# Minibinder design against a putative metal-dependent phosphoesterase (PHP family, Spirochaetaceae)

Target sequence (possibly one domain of the protein): MKSSRLRLVADLHNHSCVSPCAALEMSPRAMAERARELGIDILGLTDHNTTANCPAFGYWCRELGIIPVFGMEITTIEELHVLALFATEQAASAFDAELFPLYRSIPNRPERWGDQVIVDKDDMIIGEIELHLTSGAMQIGLTELAGRIRIAGGMCIPAHIDRPTTSVTSQLGALPPGDFSALEIVRLPPPIGTRGLPLVCDSDAHYLADMGKRSFVAEMTRPDFSSLQEAVEAGRVQLSVVG

Starting binder: MDFLFDFLIPPNKDFLNKKLDRYGIDEEELDEEFRKLYEPYKDRYEALRRALRSSSSDDDRREARDELNQLRMRLLERLLEALRAIKERRDEDE

Modelled complex:
């Protein structure tokens, strides 16, 4: 046996300033800088129902030597959250464009719900998203969505399955069929049967102070997305939470 | 107001101006709120600017630029929060 495994720290579930519930200072630049300070090797960007800040995120992760994971936190028709995670900004953006016609929501009210800002690499605001990103839903079910994510080359991870809202547990009471890479939990043990699927944990950060609150160590052969996916799906992970 | 708006640069200043227009809030109202919001950060802002000018290390200059950028975004967030509060009060009074 010639190759050794890398043990890399991952936090795959974070929100930037385009998410209305996240701080404006939660820019892709600030997130990547914070991740470097915390020793996070693999960082995911998963804004609600959009990939719009992934370009600035990819830029700063590359500048700081952090492995970026591009994606979004999708609200399904069951009103639960799912992470769709990809190796490249291009794959994430293409999937976003494929799904966007299914998104049903109302116009944002920034004075009530917060601004939804798109930034460039220099933290200059270059746009806003007009549809409210957290009160809407993609008109697609979890099982079908998982299949589409897999076809697009991504990982599908039902988010925070143990939360009392917007989770598989709260909306469905049991894990439905689907091609899931893993299940995300907030604490052990999971409240429903997992069919033996691997578990991960992530910060779900909306503020810089919450980044790295939860993370996992992945045992990987290479420092890239495909090796991360292989490690996660094989259960070669060590979670920061215990129970 | 001259030094206060030098803190924000064109795309972000333009964004703020669009919000003032959207909410019907006078720039004078914002000036008073900005002074209150800026005062706790004034010494840090000036210290970061001095560090950027006088540092001999590329790493130290980069750290100062990063902190200055974060401070600008934090202050912009505080301003937007103040604008939302003013708008909400006006809507309640109607």
């Amino acid at each position: 046996m010639k190759s050794s495994r890398l043990r890399l720290v991952a936090d795959l579930h974070n929100h930037s300033c385009v998410s209305p519930c996240a701080a404006l200072e939660m820019s892709p630049r600030a997130m990547a800088e914070r991740a470097r300070e915390l020793g996070i090797d693999i960082l995911g960007l998963t804004d609600h129902n959009t990939t719009a800040n992934c370009p600035a995120f990819g830029y700063w992760c590359r500048e700081l030597g952090i492995i970026p994971v591009f994606g979004m936190e999708i609200t399904t028709i069951e009103e639960l959250h799912v992470l769709a995670l990809f190796a490249t900004e291009q794959a994430a953006s293409a999937f976003d464009a494929e799904l966007f016609p299914l998104y049903r929501s109302i116009p944002n009210r920034p004075e009530r719900w917060g601004d939804q800002v798109i930034v460039d690499k220099d933290d200059m605001i270059i746009g806003e998203i007009e549809l409210h990103l957290t009160s809407g839903a993609m008109q697609i079910g979890l099982t079908e969505l998982a299949g589409r994510i897999r076809i697009a080359g991504g990982m599908c991870i039902p988010a925070h399955i143990d939360r009392p809202t917007t989770s598989v547990t709260s909306q469905l009471g049991a894990l439905p069929p689907g091609d899931f890479s893993a299940l995300e939990i907030v604490r052990l043990p999971p409240p429903i049967g997992t069919r033996g699927l691997p578990l991960v944990c992530d910060s779900d950060a909306h503020y810089l102070a919450d980044m790295g609150k939860r993370s996992f160590v992945a045992e990987m052969t290479r420092p890239d997305f495909s090796s991360l996916q292989e490690a996660v799906e094989a259960g070669r992970v060590q979670l920061s939470v215990v129970g | 107001m001259d030094f206060l708006f030098d803190f924000l640069i064109p795309p972000n200043k333009d964004f703020l101006n669009k919000k003032l227009d959207r909410y019907g809030i006078d720039e004078e109202e914002l000036d008073e709120e900005f002074r209150k919001l800026y005062e706790p950060y004034k010494d840090r802002y000036e210290a970061l600017r001095r560090a950027l000018r006088s540092s001999s290390s590329d790493d130290d200059r980069r750290e100062a630029r990063d902190e200055l950028n974060q401070l600008r975004m934090r202050l912009l967030e505080r301003l937007l929060e103040a604008l939302r509060a003013i708008k909400e009060r006006r809507d309640e009074d109607e």

All structures and binding outcomes here were predicted by computation, and none was measured.

## 1. F15I+K19N+Y23W+R84N

In the binder's second helix, F15 lay against target D115, V117, I125 and E128, K19 formed salt bridges with target D115 and E128, and Y23 touched target E111. In the fourth helix, R84 met target P110, E111 and D115.

Predicted affinity fell sharply from the starting design, and no reliable complex emerged. Losing an aromatic ring and positive charges beside an acidic patch may have contributed.

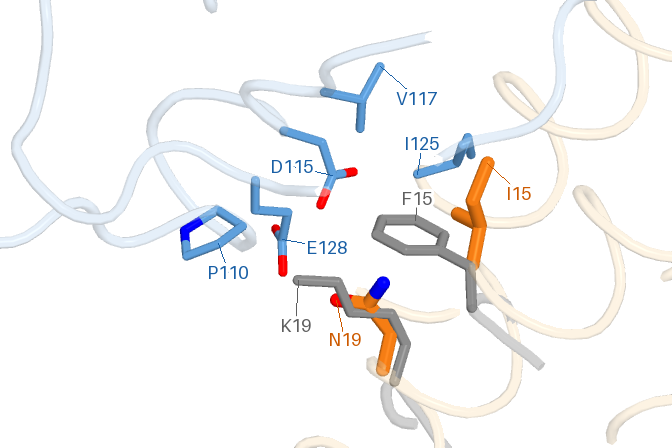
F15I+K19N overlaid on the earlier pose near target D115, V117, I125 and E128, with old side chains gray, new ones orange and target residues blue. In every panel, a dashed line is a polar contact in that particular model; a bond that most other predictions lack is treated as absent in the text.

## 2. D66A+E77Q+R84I+E88A

In the fourth helix, D66 paired with target R29 but sat near the like-charged E33. E77 hydrogen-bonded to the backbone of target L24, close to the acidic E25. R84 bridged to target D115, and E88 grazed target E111 and R112.

This variant was predicted to bind better and became the current lead. Q77 kept the backbone bond, I84 rested on target E111, and the alanines made little or no contact. Removing acids near target glutamates probably eased repulsion, although no single mutation can be credited.

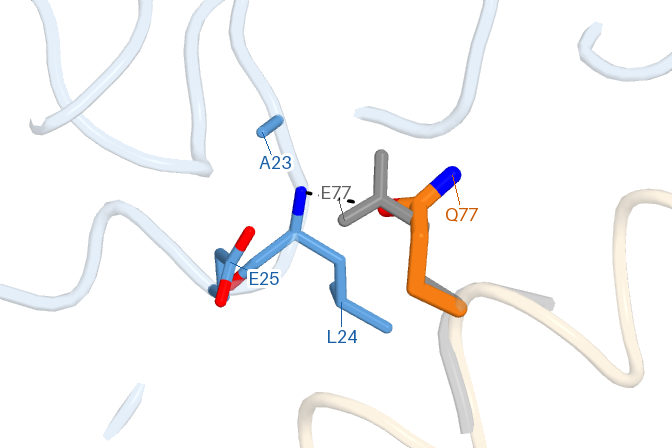
E77Q beside target A23, L24 and E25.

## 3. N12I+L16I+R44E+Q70I

Binder N12, in the second helix, hydrogen-bonded to the backbone of target D123 and I125, and Q70, in the fourth, to target E33. L16 and R44 had no lasting target contact.

Predicted binding was reduced. I70 reached target A30 and L208, whereas I12 lost its hold and I16 and E44 stayed off the target. Isoleucine has no side-chain amide to bond with a backbone, making position 12 a plausible cause.

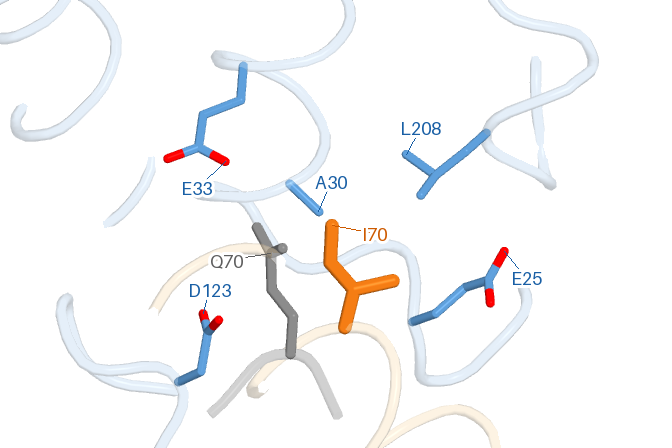
Q70I among target A30, E33 and L208.

## 4. K18R+N69Q+Q70M+L80I

Binder K18 had no stable partner. N69 bonded to the backbone of target D122, Q70 bonded to target E33, and L80 brushed target L24 and D115.

The set was predicted to be tolerated, with no clear gain, and was not kept. Q69 bonded to target R29 and D123, M70 touched target A30, and I80 remained marginal. R18 gained a salt bridge to target E128 as binder K19 lost its own, so gains and losses may have cancelled.

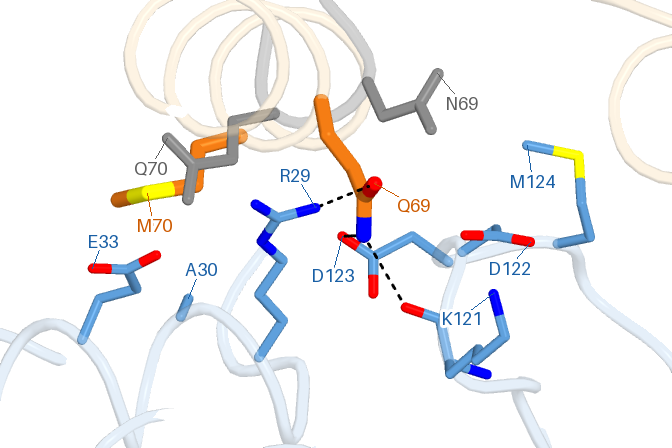
N69Q+Q70M near target R29, A30, E33, D122 and D123.

## 5. F3R+R22K+Q77E+R90K

Binder R22, in the second helix, formed a salt bridge with target E111, and Q77 held the backbone of target L24. F3 and R90 did not engage the target.

By the model, this variant was much less likely to bind. K22 only skimmed target P110 and E111, and binder Q70 lost its bond to target E33. E77 kept the backbone bond, while R3 and K90 made no contact. The lost bridge and restored acid are both possible causes.

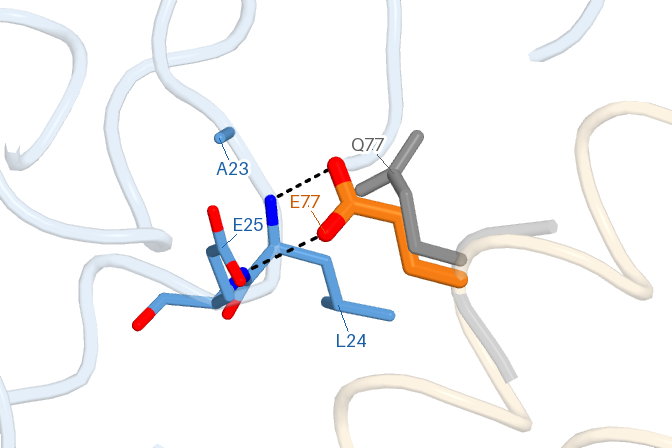
Q77E next to target A23, L24 and E25.

## 6. L76E

Binder L76, in the fourth helix, sat against target L24.

This single mutation was predicted to be severely damaging, leaving no dependable binding pose. A carboxylate pressed against leucine would shed water without gaining a partner, which suggests that the position needs a nonpolar side chain.

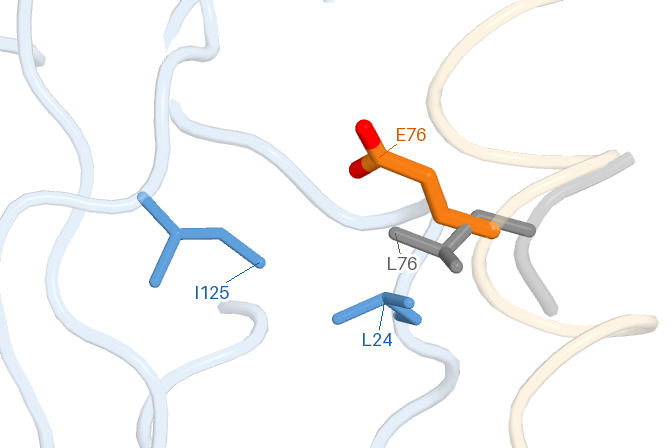
L76E with target L24 and I125.

## 7. N12S+Q77L+L80Y+I84L

Binder N12 and Q77 both hydrogen-bonded to target backbone, at D123 and I125 and at L24 respectively. L80 lightly touched target L24 and D115, and I84 leaned on target E111.

Predicted affinity dropped steeply, and the binder could not be placed with confidence. Serine may be too short to replace asparagine and leucine cannot make glutamine's bond, but the bulky Y80 could also have interfered.

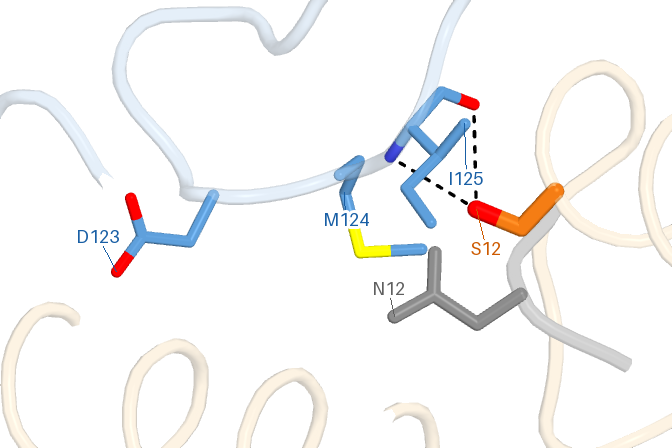
N12S near target D123, M124 and I125.

## 8. I9L+M73Q+R74N+L76M

Binder I9, in a loop, touched target M124. In the fourth helix, M73 covered target L24 and D123, R74 paired with target E25, and L76 also met target L24.

The variant was predicted to bind far worse and gave no trustworthy pose. Disturbing the nonpolar cover over target L24 while removing the neighbouring salt bridge is a likely explanation.

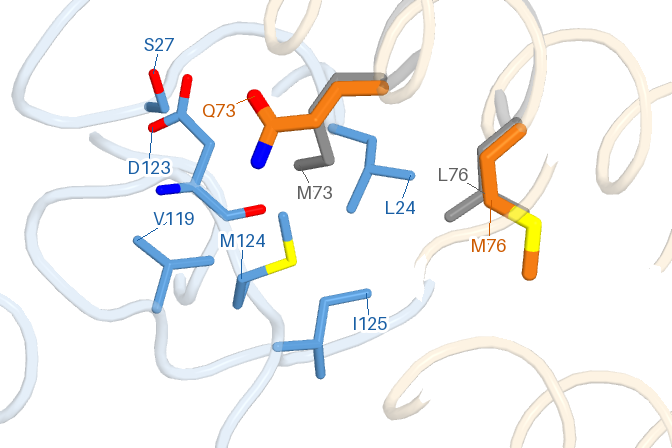
M73Q+L76M overlaid on the earlier pose near target L24, D123 and I125.

## 9. N12L+D21K+R22Y+Q77E

Binder N12 bonded to the backbone of target D123 and I125, R22 bridged to target E111, and Q77 bonded to the backbone of target L24. D21 had no target partner.

Predicted binding was reduced. L12 touched target M124 and I125 without hydrogen bonds, Y22 traded the salt bridge for a hydrogen bond, and K21 stayed free. E77 lost its backbone bond and sat near target E25, while binder L76 slipped off target L24. Weaker polar anchoring and charge repulsion may both have mattered.

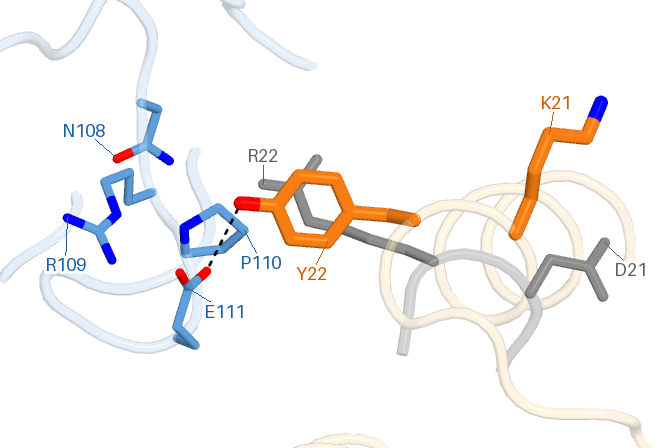
R22Y+D21K near target P110 and E111.

## 10. Q70I+Q77E+L80I+I84R

Along the binder's fourth helix, Q70 bonded to target E33, Q77 held the backbone of target L24, L80 grazed target L24 and D115, and I84 touched target E111.

Predicted affinity fell a long way. The pose shifted, with I70 touching only target L208 and I80 still marginal. R84 bridged to target D115, but binder K19 lost its bridge to target E128. E77 kept its backbone bond, yet every variant that restored this acid fared worse, consistent with repulsion from target E25.

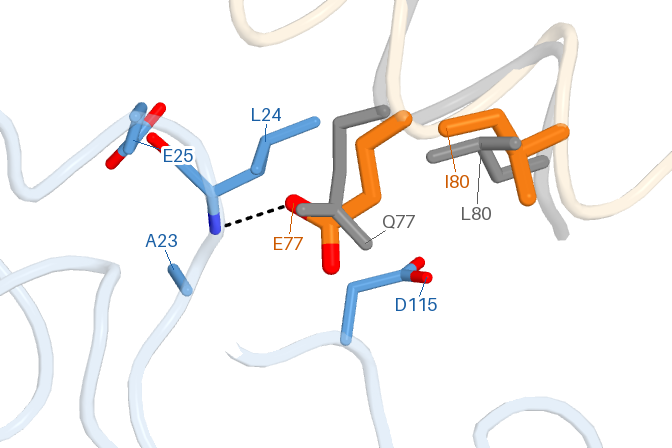
Q77E+L80I near target A23, L24, E25 and D115.

## 11. Q70I

Binder Q70, hydrogen-bonded to target E33, was now mutated alone.

Predicted affinity rose markedly, and this variant became the current lead. I70 nestled against target A30 and L208. Binder N69 gained a bond to target D123, while N12 lost its bond to that residue's backbone. Covering a nonpolar patch was probably worth more than an exposed hydrogen bond. The accompanying mutations in variants 3 and 10 had apparently masked this benefit.

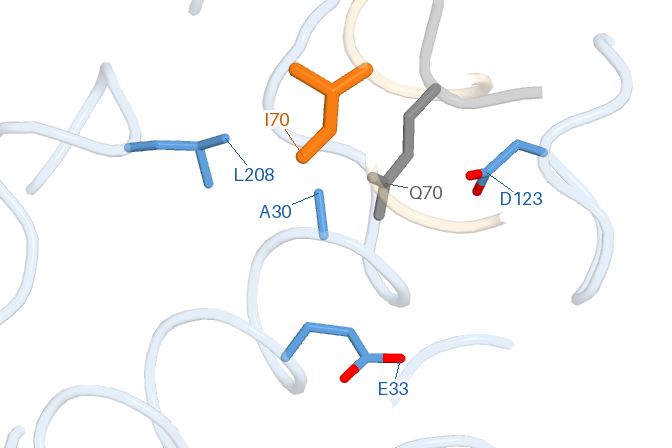
Q70I with target A30, E33, D123 and L208.

## 12. I9L+K18G+L76R+I84K

In the current lead, K18 formed salt bridges with target E128 and E130, L76 lay on target L24, and I84 on target E111. I9 no longer had a steady contact.

The combination was predicted to be highly damaging, and no credible complex formed. R76 put a charge at a nonpolar site, as E76 had. Glycine at 18 also removed the salt bridges and may have loosened the helix.

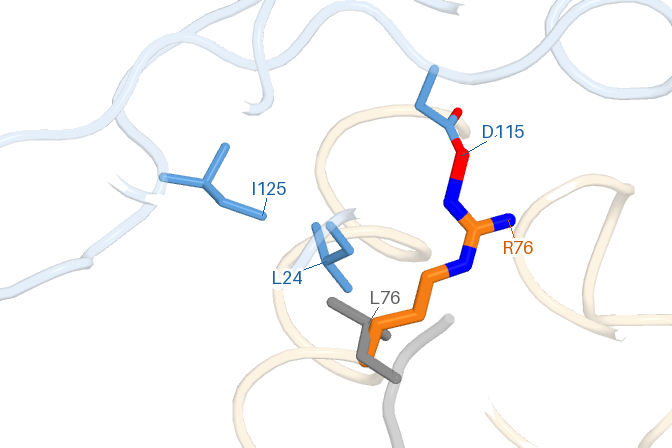
L76R near target L24, D115 and I125.

## 13. K18H+N69D+L76F+Q77K

Binder K18 paired with target E128 and E130, and N69 bonded to target D123. L76 and Q77 both met target L24, the latter through a bond to its backbone.

The model made this variant far less likely to bind and left its pose uncertain. D69 would face another aspartate, and F76 might be too bulky despite being nonpolar, but their effects could not be separated from the rest.

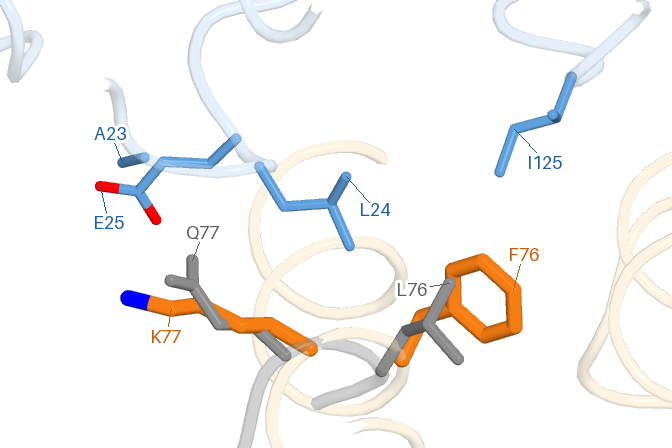
Q77K+L76F around target A23, L24, E25 and I125.

## 14. K19L+R22A+A66V+L76M

Binder K19 bridged to target D115 and E128, and R22 to target E111. A66 touched target E33, and L76 touched target L24.

Predicted binding was greatly reduced, with no convincing pose. Removing positive charges from the helix facing the acidic patch could explain this. M76 also appeared in variant 8, but was never tested alone.

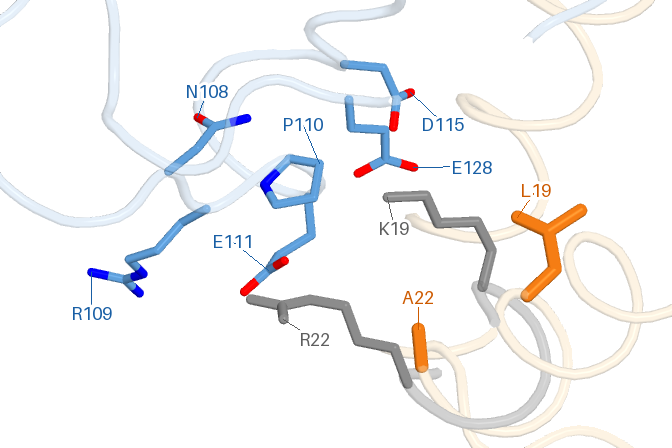
R22A+K19L overlaid on the earlier pose near target P110, E111, D115 and E128.

## 15. K18R+R22A+I70M+I84V

Binder K18 paired with target E128 and E130, R22 and I84 both engaged target E111, and I70 covered target A30 and L208.

This variant was predicted to bind much worse. R18 scarcely reached target E128, and A22 and V84 lost contact. M70 touched target R29 and A30 but missed L208, as it had in variant 4. The decline probably reflected several weakened contacts together.

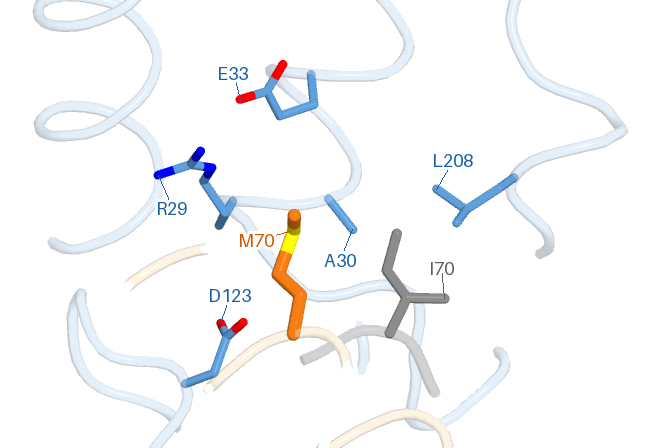
I70M among target R29, A30, E33 and L208.

## 16. N12V

Binder N12 rested on target I125 and hydrogen-bonded to its backbone.

Predicted affinity fell. V12 still touched target I125 but could not make the bond. This isolated mutation suggests that the amide matters, in agreement with the poorer variants carrying isoleucine, serine or leucine here.

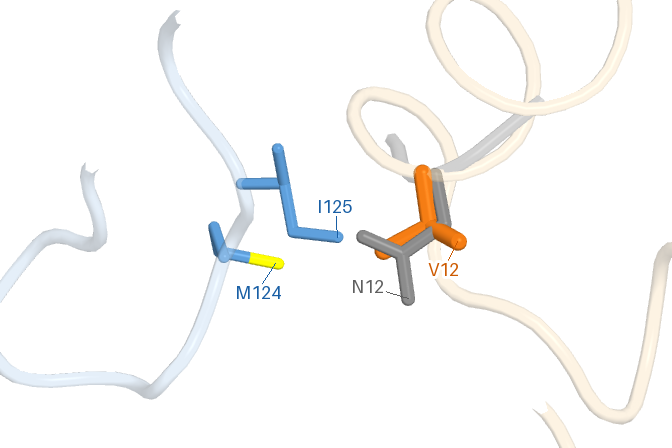
N12V beside target M124 and I125.

## 17. I9M+D21K+I25V+A66N

Binder A66 touched target E33. D21 and the loop residues I9 and I25 had no persistent target contact.

Predicted binding was improved, and the variant became the current lead. M9 reached target M124, N66 stayed against target E33, and K21 and V25 remained off the target. Binder R62 newly met target W60 and L64 and made a backbone hydrogen bond with target R29. The broader interface may explain the gain, though the responsible mutation is unknown.

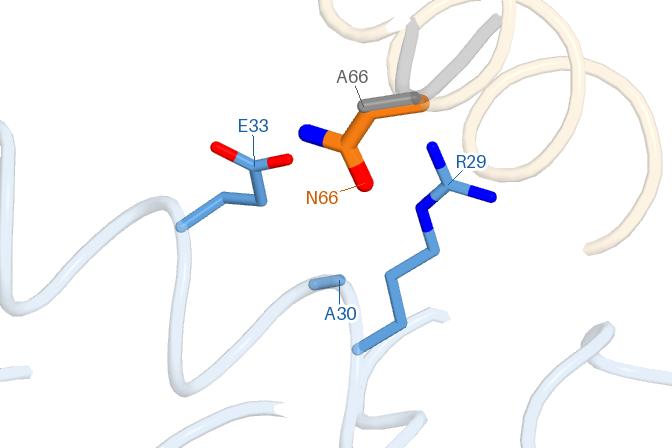
A66N near target R29, A30 and E33.

## Final design and what the target wants

Variant 17 was the best overall. It carried I9M+D21K+I25V+D66N+Q70I+E77Q+R84I+E88A relative to the start, had a confidently modelled interface and was predicted to bind far better.

Final binder: MDFLFDFLMPPNKDFLNKKLKRYGVDEEELDEEFRKLYEPYKDRYEALRRALRSSSSDDDRREARNELNILRMRLLQRLLEALIAIKARRDEDE

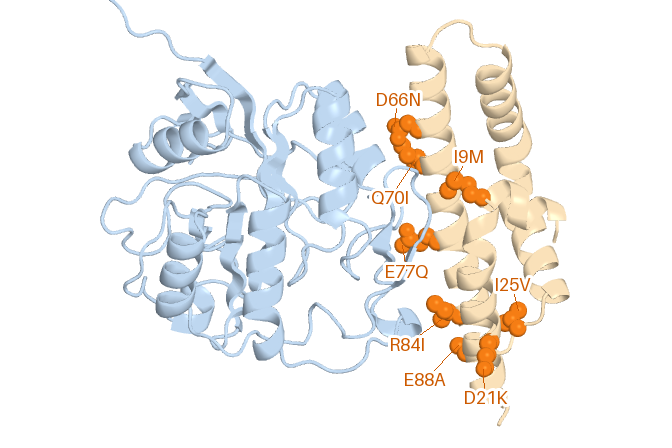
The final complex, with the target pale blue, the binder pale orange and side chains that differ from the start as orange spheres.

The predictions favor an interface carried by the binder's second and fourth helices. Single mutations give the firmest support to isoleucine at 70 against target A30 and L208, leucine at 76 against target L24, and asparagine at 12 bonding to the backbone of target I125.

Less directly, they favor positive side chains at binder 18, 19 and 22 facing target E128, D115 and E111, and at 74 facing target E25. Neutral amides suit 66, 69 and 77, while nonpolar M9, F15, M73 and I84 supply further packing.

The models argue against acids at binder 66, 69 and 77, which lie near target carboxylates, and against stripping positive charge from the second helix or replacing N12. Above all they disfavor a charge at 76, and no variant that changed L76 kept a reliable pose.